Reshaping a nanobody against a bacterial HEPN domain

The starting design was a nanobody of 112 residues, modelled against a bacterial MAE-28990/MAE-18760-like HEPN domain-containing protein. All structures and binding outcomes here are predictions, with no affinity experiment behind them. Residues are numbered sequentially along each chain, without an antibody scheme.

Target: MEELKRLEELTEMDEKHRLVGAICGAVPSLERMHDVLSKERLNGQVPEVIRNQFNVARNMALYTYYFYALAPEVNLKTYTLIEHALKLKTKPEKHMMLARLLRAALRNGWISDAGFRHIDNPSQDNEWCKAMLKSIPELRNSQAHGSSMLIGDCIDHISICADFINQLFPDDKSGQ

Starting design: EVQLVESGGGLVQAGGSLRLSCVASGITFRFLPVAWYRQPPGNERDWVATIKSKDTYYADSVKGRFTVSRDNAKNTLYLQMNSLEPEDTATYYCWDFDNNIWGQGTLVTVSS

Computed backbone of the complex, before any changes:
Amino acid sequence: MEELKRLEELTEMDEKHRLVGAICGAVPSLERMHDVLSKERLNGQVPEVIRNQFNVARNMALYTYYFYALAPEVNLKTYTLIEHALKLKTKPEKHMMLARLLRAALRNGWISDAGFRHIDNPSQDNEWCKAMLKSIPELRNSQAHGSSMLIGDCIDHISICADFINQLFPDDKSGQ
Amino acid sequence: EVQLVESGGGLVQAGGSLRLSCVASGITFRFLPVAWYRQPPGNERDWVATIKSKDTYYADSVKGRFTVSRDNAKNTLYLQMNSLEPEDTATYYCWDFDNNIWGQGTLVTVSS
Repeated sequence: MEELKRLEELTEMDEKHRLVGAICGAVPSLERMHDVLSKERLNGQVPEVIRNQFNVARNMALYTYYFYALAPEVNLKTYTLIEHALKLKTKPEKHMMLARLLRAALRNGWISDAGFRHIDNPSQDNEWCKAMLKSIPELRNSQAHGSSMLIGDCIDHISICADFINQLFPDDKSGQ
Repeated sequence: EVQLVESGGGLVQAGGSLRLSCVASGITFRFLPVAWYRQPPGNERDWVATIKSKDTYYADSVKGRFTVSRDNAKNTLYLQMNSLEPEDTATYYCWDFDNNIWGQGTLVTVSS
């Protein structure tokens, strides 16, 4: 149950992290979270509006240290960022649904399993991309309709978001 | 709706091995910390092991003997238990920490 935090509690670690620490062997530190998030970066070729909003998402993720239940909002932000980046990349003449934008990115070869750091053995058939692109619209819609389901690991969402967007706007000379 | 169902418990002799499974429906384990707990007879539930993302964590009493893993394609969490001792006798539960959802439990009895 979430209540409005008392004034003196605003700079204290959220109690949920102590429970996570009990089952993960370590309580997170703000310094460690900052270090991890500081390594999540977008390419310089990514449009400035997307880079600015990605930094909003990274800052929100830091504040989950103080308010664990903010994590689903970070996740939602990453889904809307992916959609916005896709619209900027595709420049559609008329509205396209997120699911259609995602399929276009895969079909055009802009994303692949090889572009995601969390995938150890990327498949030639892009099986992970197909599965994830199927699930992102469902997750976005569930959160937008006020689902009470908590998905608390927002740092993985930030990392996947960065990998997705960086594939849409690769730096530089690799696209020679 | 999330539901967690454990299986694989039974009677095993000390020194033996057993593999427990926890199948989830209504959620993707990939993004959640999921844990194994156990409740010895007449005692409270004790933490056993956790998987979060790619990382695994273990209680001191089971390190080196138990291994937690998951198969995201089957939405299944596993607990491989080796070198079992009578003090490992308990009902074993899987737990979705974020949503506070427990499975029904599966009984493991280790005989001497």

The binder's Y37, W47, T50, W95 and F97 gathered around target I23. CDR1 lay against target M149, W128, I151, H157 and I160. CDR2 reached target C24, H118 and D156, while CDR3 hydrogen-bonded to the target's Y68 and its backbone at L150 and G152. Each candidate was compared with the best design so far, the reference.

1. The opening candidate combined R to V at position 30, K to R at position 54 and D to N at position 98. R30 had touched target W128, K54 had engaged target H118 and D120, and D98 had met target Y68, L150 and G152. After these replacements, predicted affinity was higher, and this became the reference. V30 sat against target G152, H157 and I160, R54 had no stable partner, and N98 kept target Y68 and L150. Binder F29 also reached target W128, M132 and I136. Better hydrophobic packing by CDR1 may have helped, but no replacement could be credited alone.

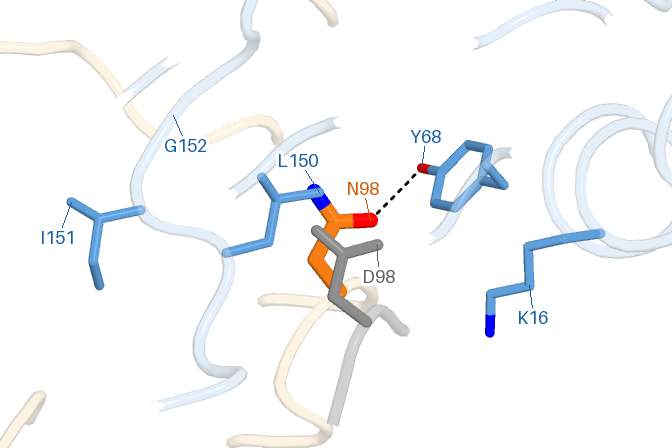
D to N at position 98 near target Y68, L150 and G152, with the old side chain gray, the new one orange and target residues blue. Only one of the repeated predictions is pictured each time, with dashes for its possible hydrogen bonds; some don't hold up in repeat predictions, and the text doesn't count them.

2. Next came I to E at position 27, where the CDR1 isoleucine had only grazed target I151. The binder was predicted to bind about as before, and the reference stayed. E27 touched target L139 but sat near the like charge of target E138, so a gain and a penalty may have cancelled.

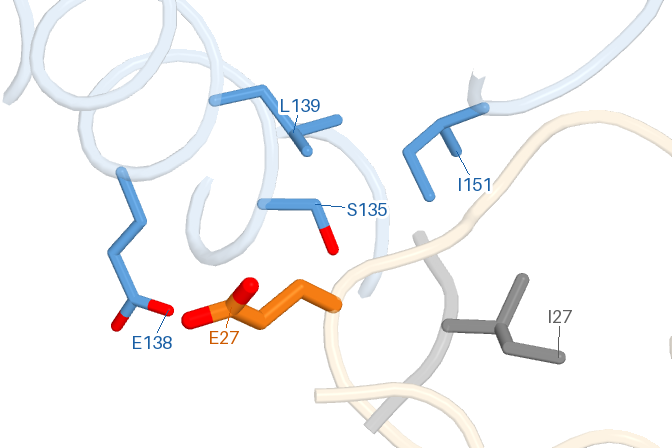
I to E at position 27, beside target E138, L139 and I151.

3. Y to S at position 57 changed a CDR2 residue that had rested on target C24. This seemed to hurt predicted binding and was dropped. Serine scarcely reached that cysteine, and binder F29 lost target W128, M132 and I136. A large ring probably covered this stretch better.

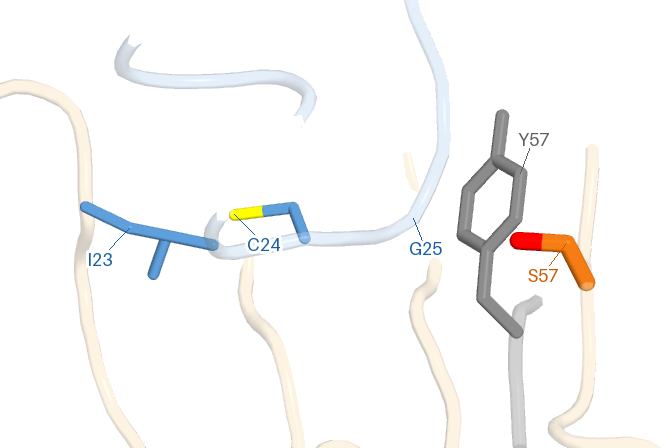
Y to S at position 57, with target I23, C24 and G25.

4. T to Y at position 28 came with F to V at position 29. T28 had brushed target S135, L139 and I151, while F29 had nestled among target Y79, W128, M132, I136, L139 and I160. The computed verdict was detrimental, so neither was kept. Y28 spread along the target from A131 to L139, adding backbone hydrogen bonds, but V29 found no lasting contact. The tyrosine's gains did not make the pair favorable, and their separate effects were unknown.

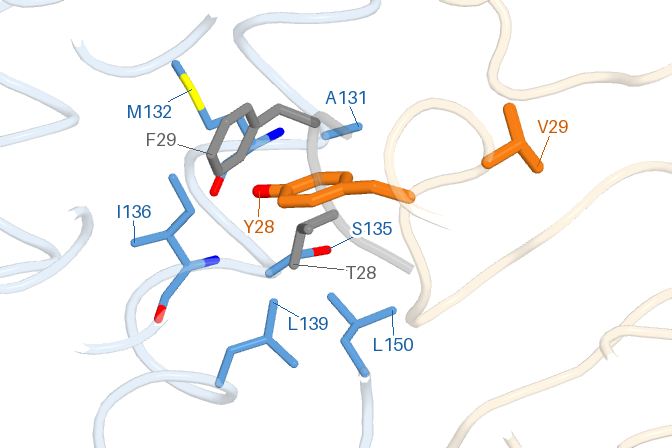
T to Y at position 28 and F to V at position 29, with the old binder laid onto the new pose near target M132, S135 and I136.

5. F to L at position 29 was paired with N to F at position 98. F29 had occupied the hydrophobic patch by target W128, and N98 had hydrogen-bonded to target Y68. With both installed, the model gave an inferior binder, which was set aside. L29 made no steady contact, while F98 lay against target Y68, L150, G152 and D153. Phenylalanine could not supply the hydrogen bond, a possible cost.

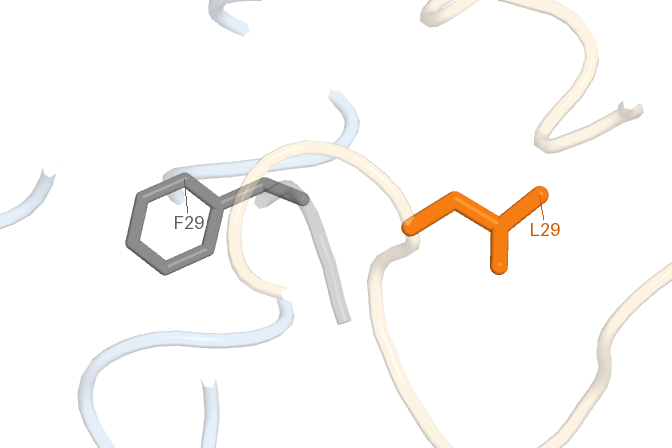
F to L at position 29, with the old binder laid onto the new pose and no target residue close enough to draw.

6. F to S at position 29 accompanied Y to W at position 57, changing the rings by target W128 and C24, respectively. Afterward, predicted affinity was about the same, and the reference stood. S29 lost its hold, but W57 covered target G25 and A26 and hydrogen-bonded to the G25 backbone. Either tryptophan compensated, or F29 mattered less than its contacts suggested.

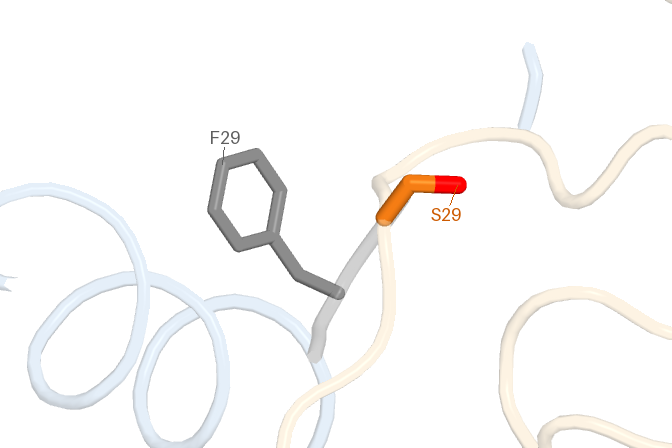
F to S at position 29, with the old binder laid onto the new pose and no target residue within drawing range.

7. This candidate carried P to Y at position 33, K to E at position 52 and F to Q at position 97. P33 had touched target G152, K52 had formed a salt bridge with target D153, and F97 had covered target V20 and I23. The binder was now expected to bind far less readily and was discarded. No reliable pose emerged. Reversing the charge beside an aspartate and making a hydrophobic contact polar were both plausible causes.

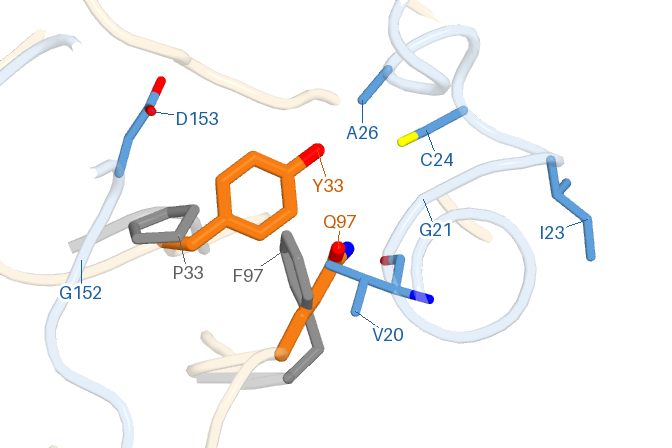
P to Y at position 33 and F to Q at position 97, near target V20, I23, G152 and D153.

8. I to L at position 27 joined F to D at position 31 and R to T at position 54. I27 had skimmed target I151, F31 had lightly touched target G152, D153 and D156, and R54 had lacked a regular partner. The set appeared to hurt predicted binding and was not retained. The model could not place this binder confidently, though D31 might have been repelled by the target's aspartates.

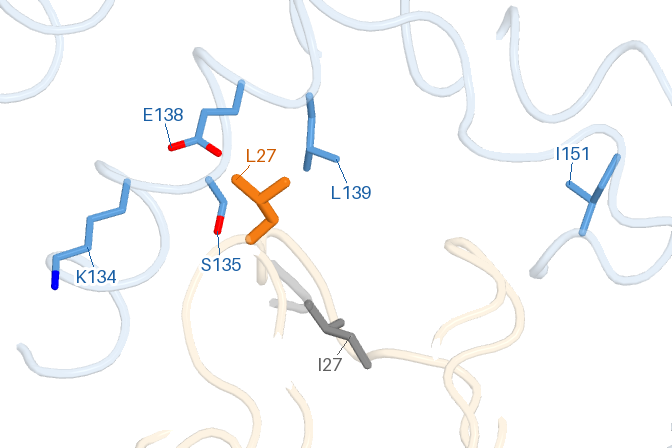
I to L at position 27, near target S135, E138, L139 and I151.

9. In CDR3 came N to M at position 98 and N to I at position 99. These asparagines had hydrogen-bonded to target Y68 and the target's L150 backbone, respectively. The computed verdict was strongly detrimental, and the reference remained. The pose was too uncertain to read, but losing both polar side chains may have removed the loop's anchoring.

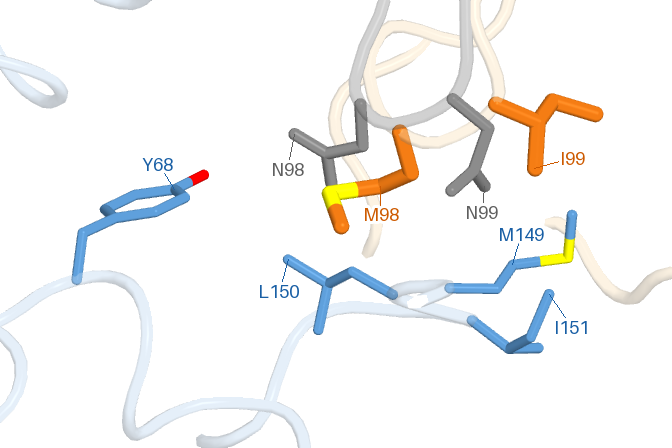
N to M at position 98 and N to I at position 99, laid onto the earlier pose beside target Y68, M149 and L150.

10. N to Y at position 99 was tried alone. N99 had leaned on target M149 while bonding to the target's L150 backbone. With tyrosine installed, the binder was predicted to be inferior and was dropped. The pose shifted, Y99 had no consistent contact, and binder F29 left its patch. This site seemed to prefer a compact polar residue.

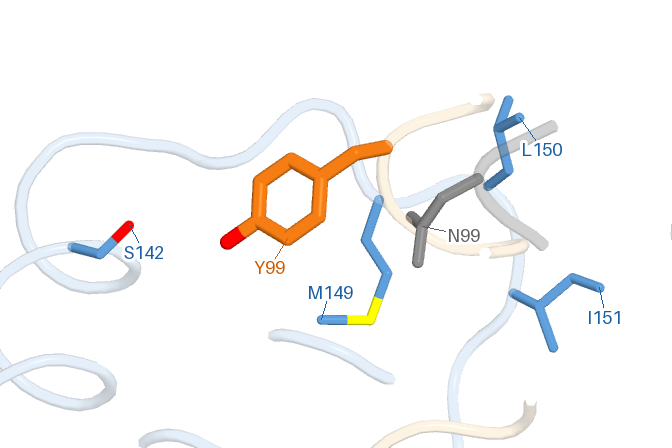
N to Y at position 99, near target M149, L150 and I151.

11. F to L at position 29 returned, now with L to Y at position 32. F29 had sat by target W128, and L32 against target I151. After these replacements, predicted affinity rose, giving a new reference. The binder moved: Y32 met target L139, T28 hydrogen-bonded to target S135, and V30 reached target H118 and D156. L29 again had no stable contact, which suggested that Y32 and the new seating mattered, although tyrosine was never tried alone.

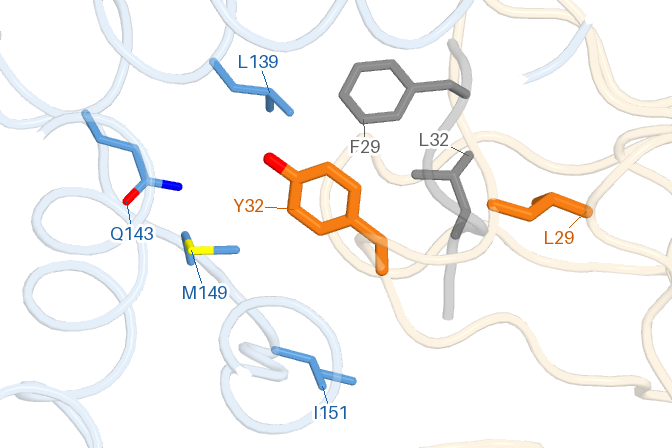
F to L at position 29 and L to Y at position 32, with the old binder laid onto the new pose near target L139 and I151.

12. D to S at position 55 changed a CDR2 residue that had formed a salt bridge with target R32. The binder was now expected to bind less readily, so D55 stayed. Serine found no lasting partner, and the lost charge pairing was the likely reason.

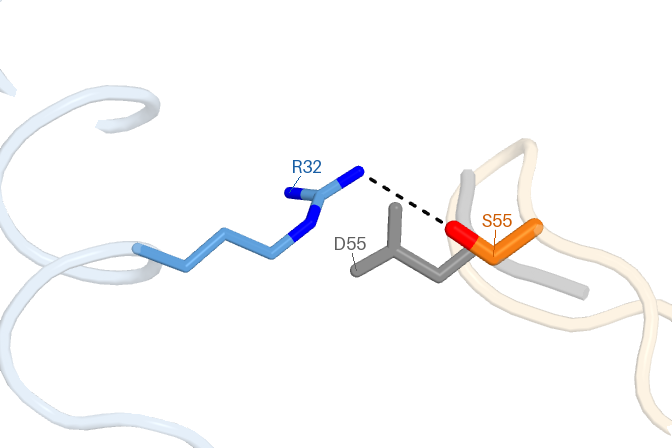
D to S at position 55, beside target R32.

13. V to A at position 30, P to A at position 33 and S to A at position 53 came together. V30 had touched target H118, W128, D156 and I160, P33 had met target I151, and S53 had hydrogen-bonded to target D153. The combination seemed to hurt predicted binding severely and was discarded. No trustworthy pose resulted. Alanines offered less packing surface and no hydroxyl, but the loss could not be assigned to one position.

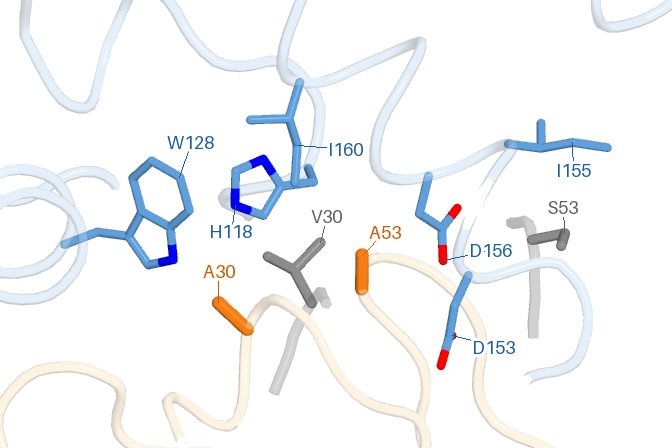
V to A at position 30 and S to A at position 53, among target H118, D153, D156 and I160.

14. P to F at position 33 came with D to Y at position 55 and F to Q at position 97. P33 had touched target I151, D55 had paired with target R32, and F97 had covered target C24 and I151. The computed verdict was detrimental, leaving the reference unchanged. F33 reached target C24 and Y55 lay against target R32 and V36, while Q97 only skirted target S148 to I151. The new packing probably failed to repay the lost salt bridge and F97 contacts.

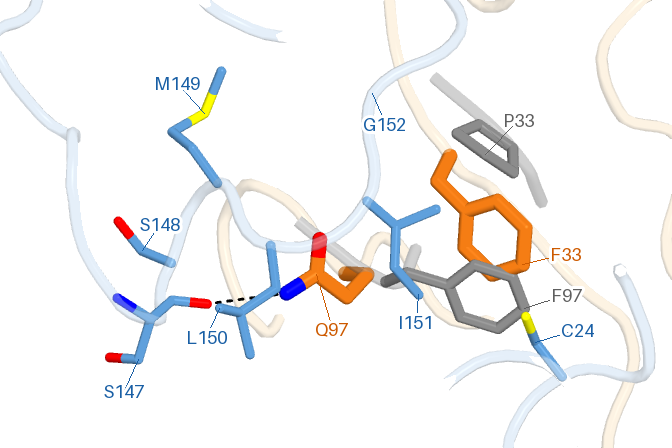
P to F at position 33 and F to Q at position 97, near target C24, M149 and I151.

15. T to L at position 28 changed a residue that had touched target W128 and hydrogen-bonded to target S135. With leucine installed, the model gave a superior binder, which became the reference. L28 settled against target A131 and M132, nonpolar helix residues that apparently suited it well enough to outweigh the lost hydrogen bond.

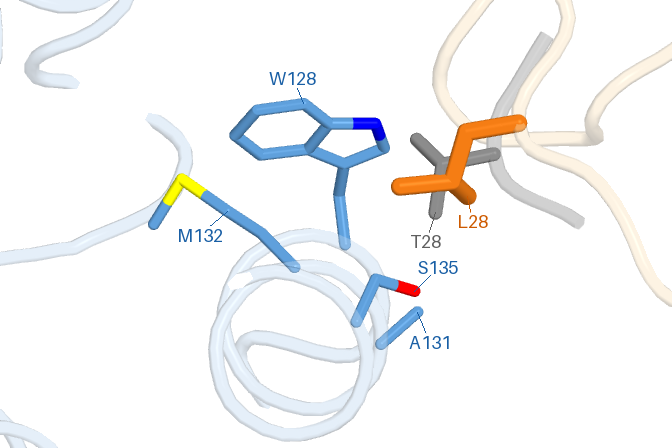
T to L at position 28, with target W128, A131, M132 and S135.

That candidate was the best overall, carrying L28, L29, V30, Y32, R54 and N98. It was predicted to bind far better than the start, with moderate confidence in its interface.

Final design: EVQLVESGGGLVQAGGSLRLSCVASGILLVFYPVAWYRQPPGNERDWVATIKSRDTYYADSVKGRFTVSRDNAKNTLYLQMNSLEPEDTATYYCWDFNNNIWGQGTLVTVSS

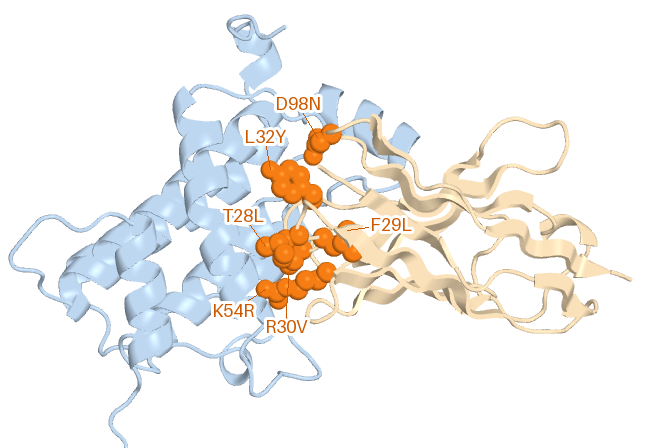
The whole final complex, with the target pale blue, the binder pale orange and side chains differing from the start as orange spheres.

For this target, the predictions favored hydrophobic and aromatic side chains in CDR1: L28 against target A131 and M132, V30 and F31 against target I160, and Y32 against target L139. Position 29 did not need its ring. The target's I23 to A26 stretch was covered by binder W47, W95, F97 and Y57, with direct support for a large residue at 57.

Polar partners completed the interface. Binder D55 paired with target R32, the clearest case for a charge. S53 hydrogen-bonded to target D153, and R54 ultimately formed salt bridges with target E40 and D156, though neither was tested alone. Asparagine was favored at 98 and 99, even though N99 showed no final contact.

The predictions argued against serine at 55 or 57 and tyrosine at 99. On evidence from combined replacements only, they also discouraged hydrophobic residues at 98, glutamine at 97, acids near target D153 and D156, and trimming positions 30, 33 and 53 together.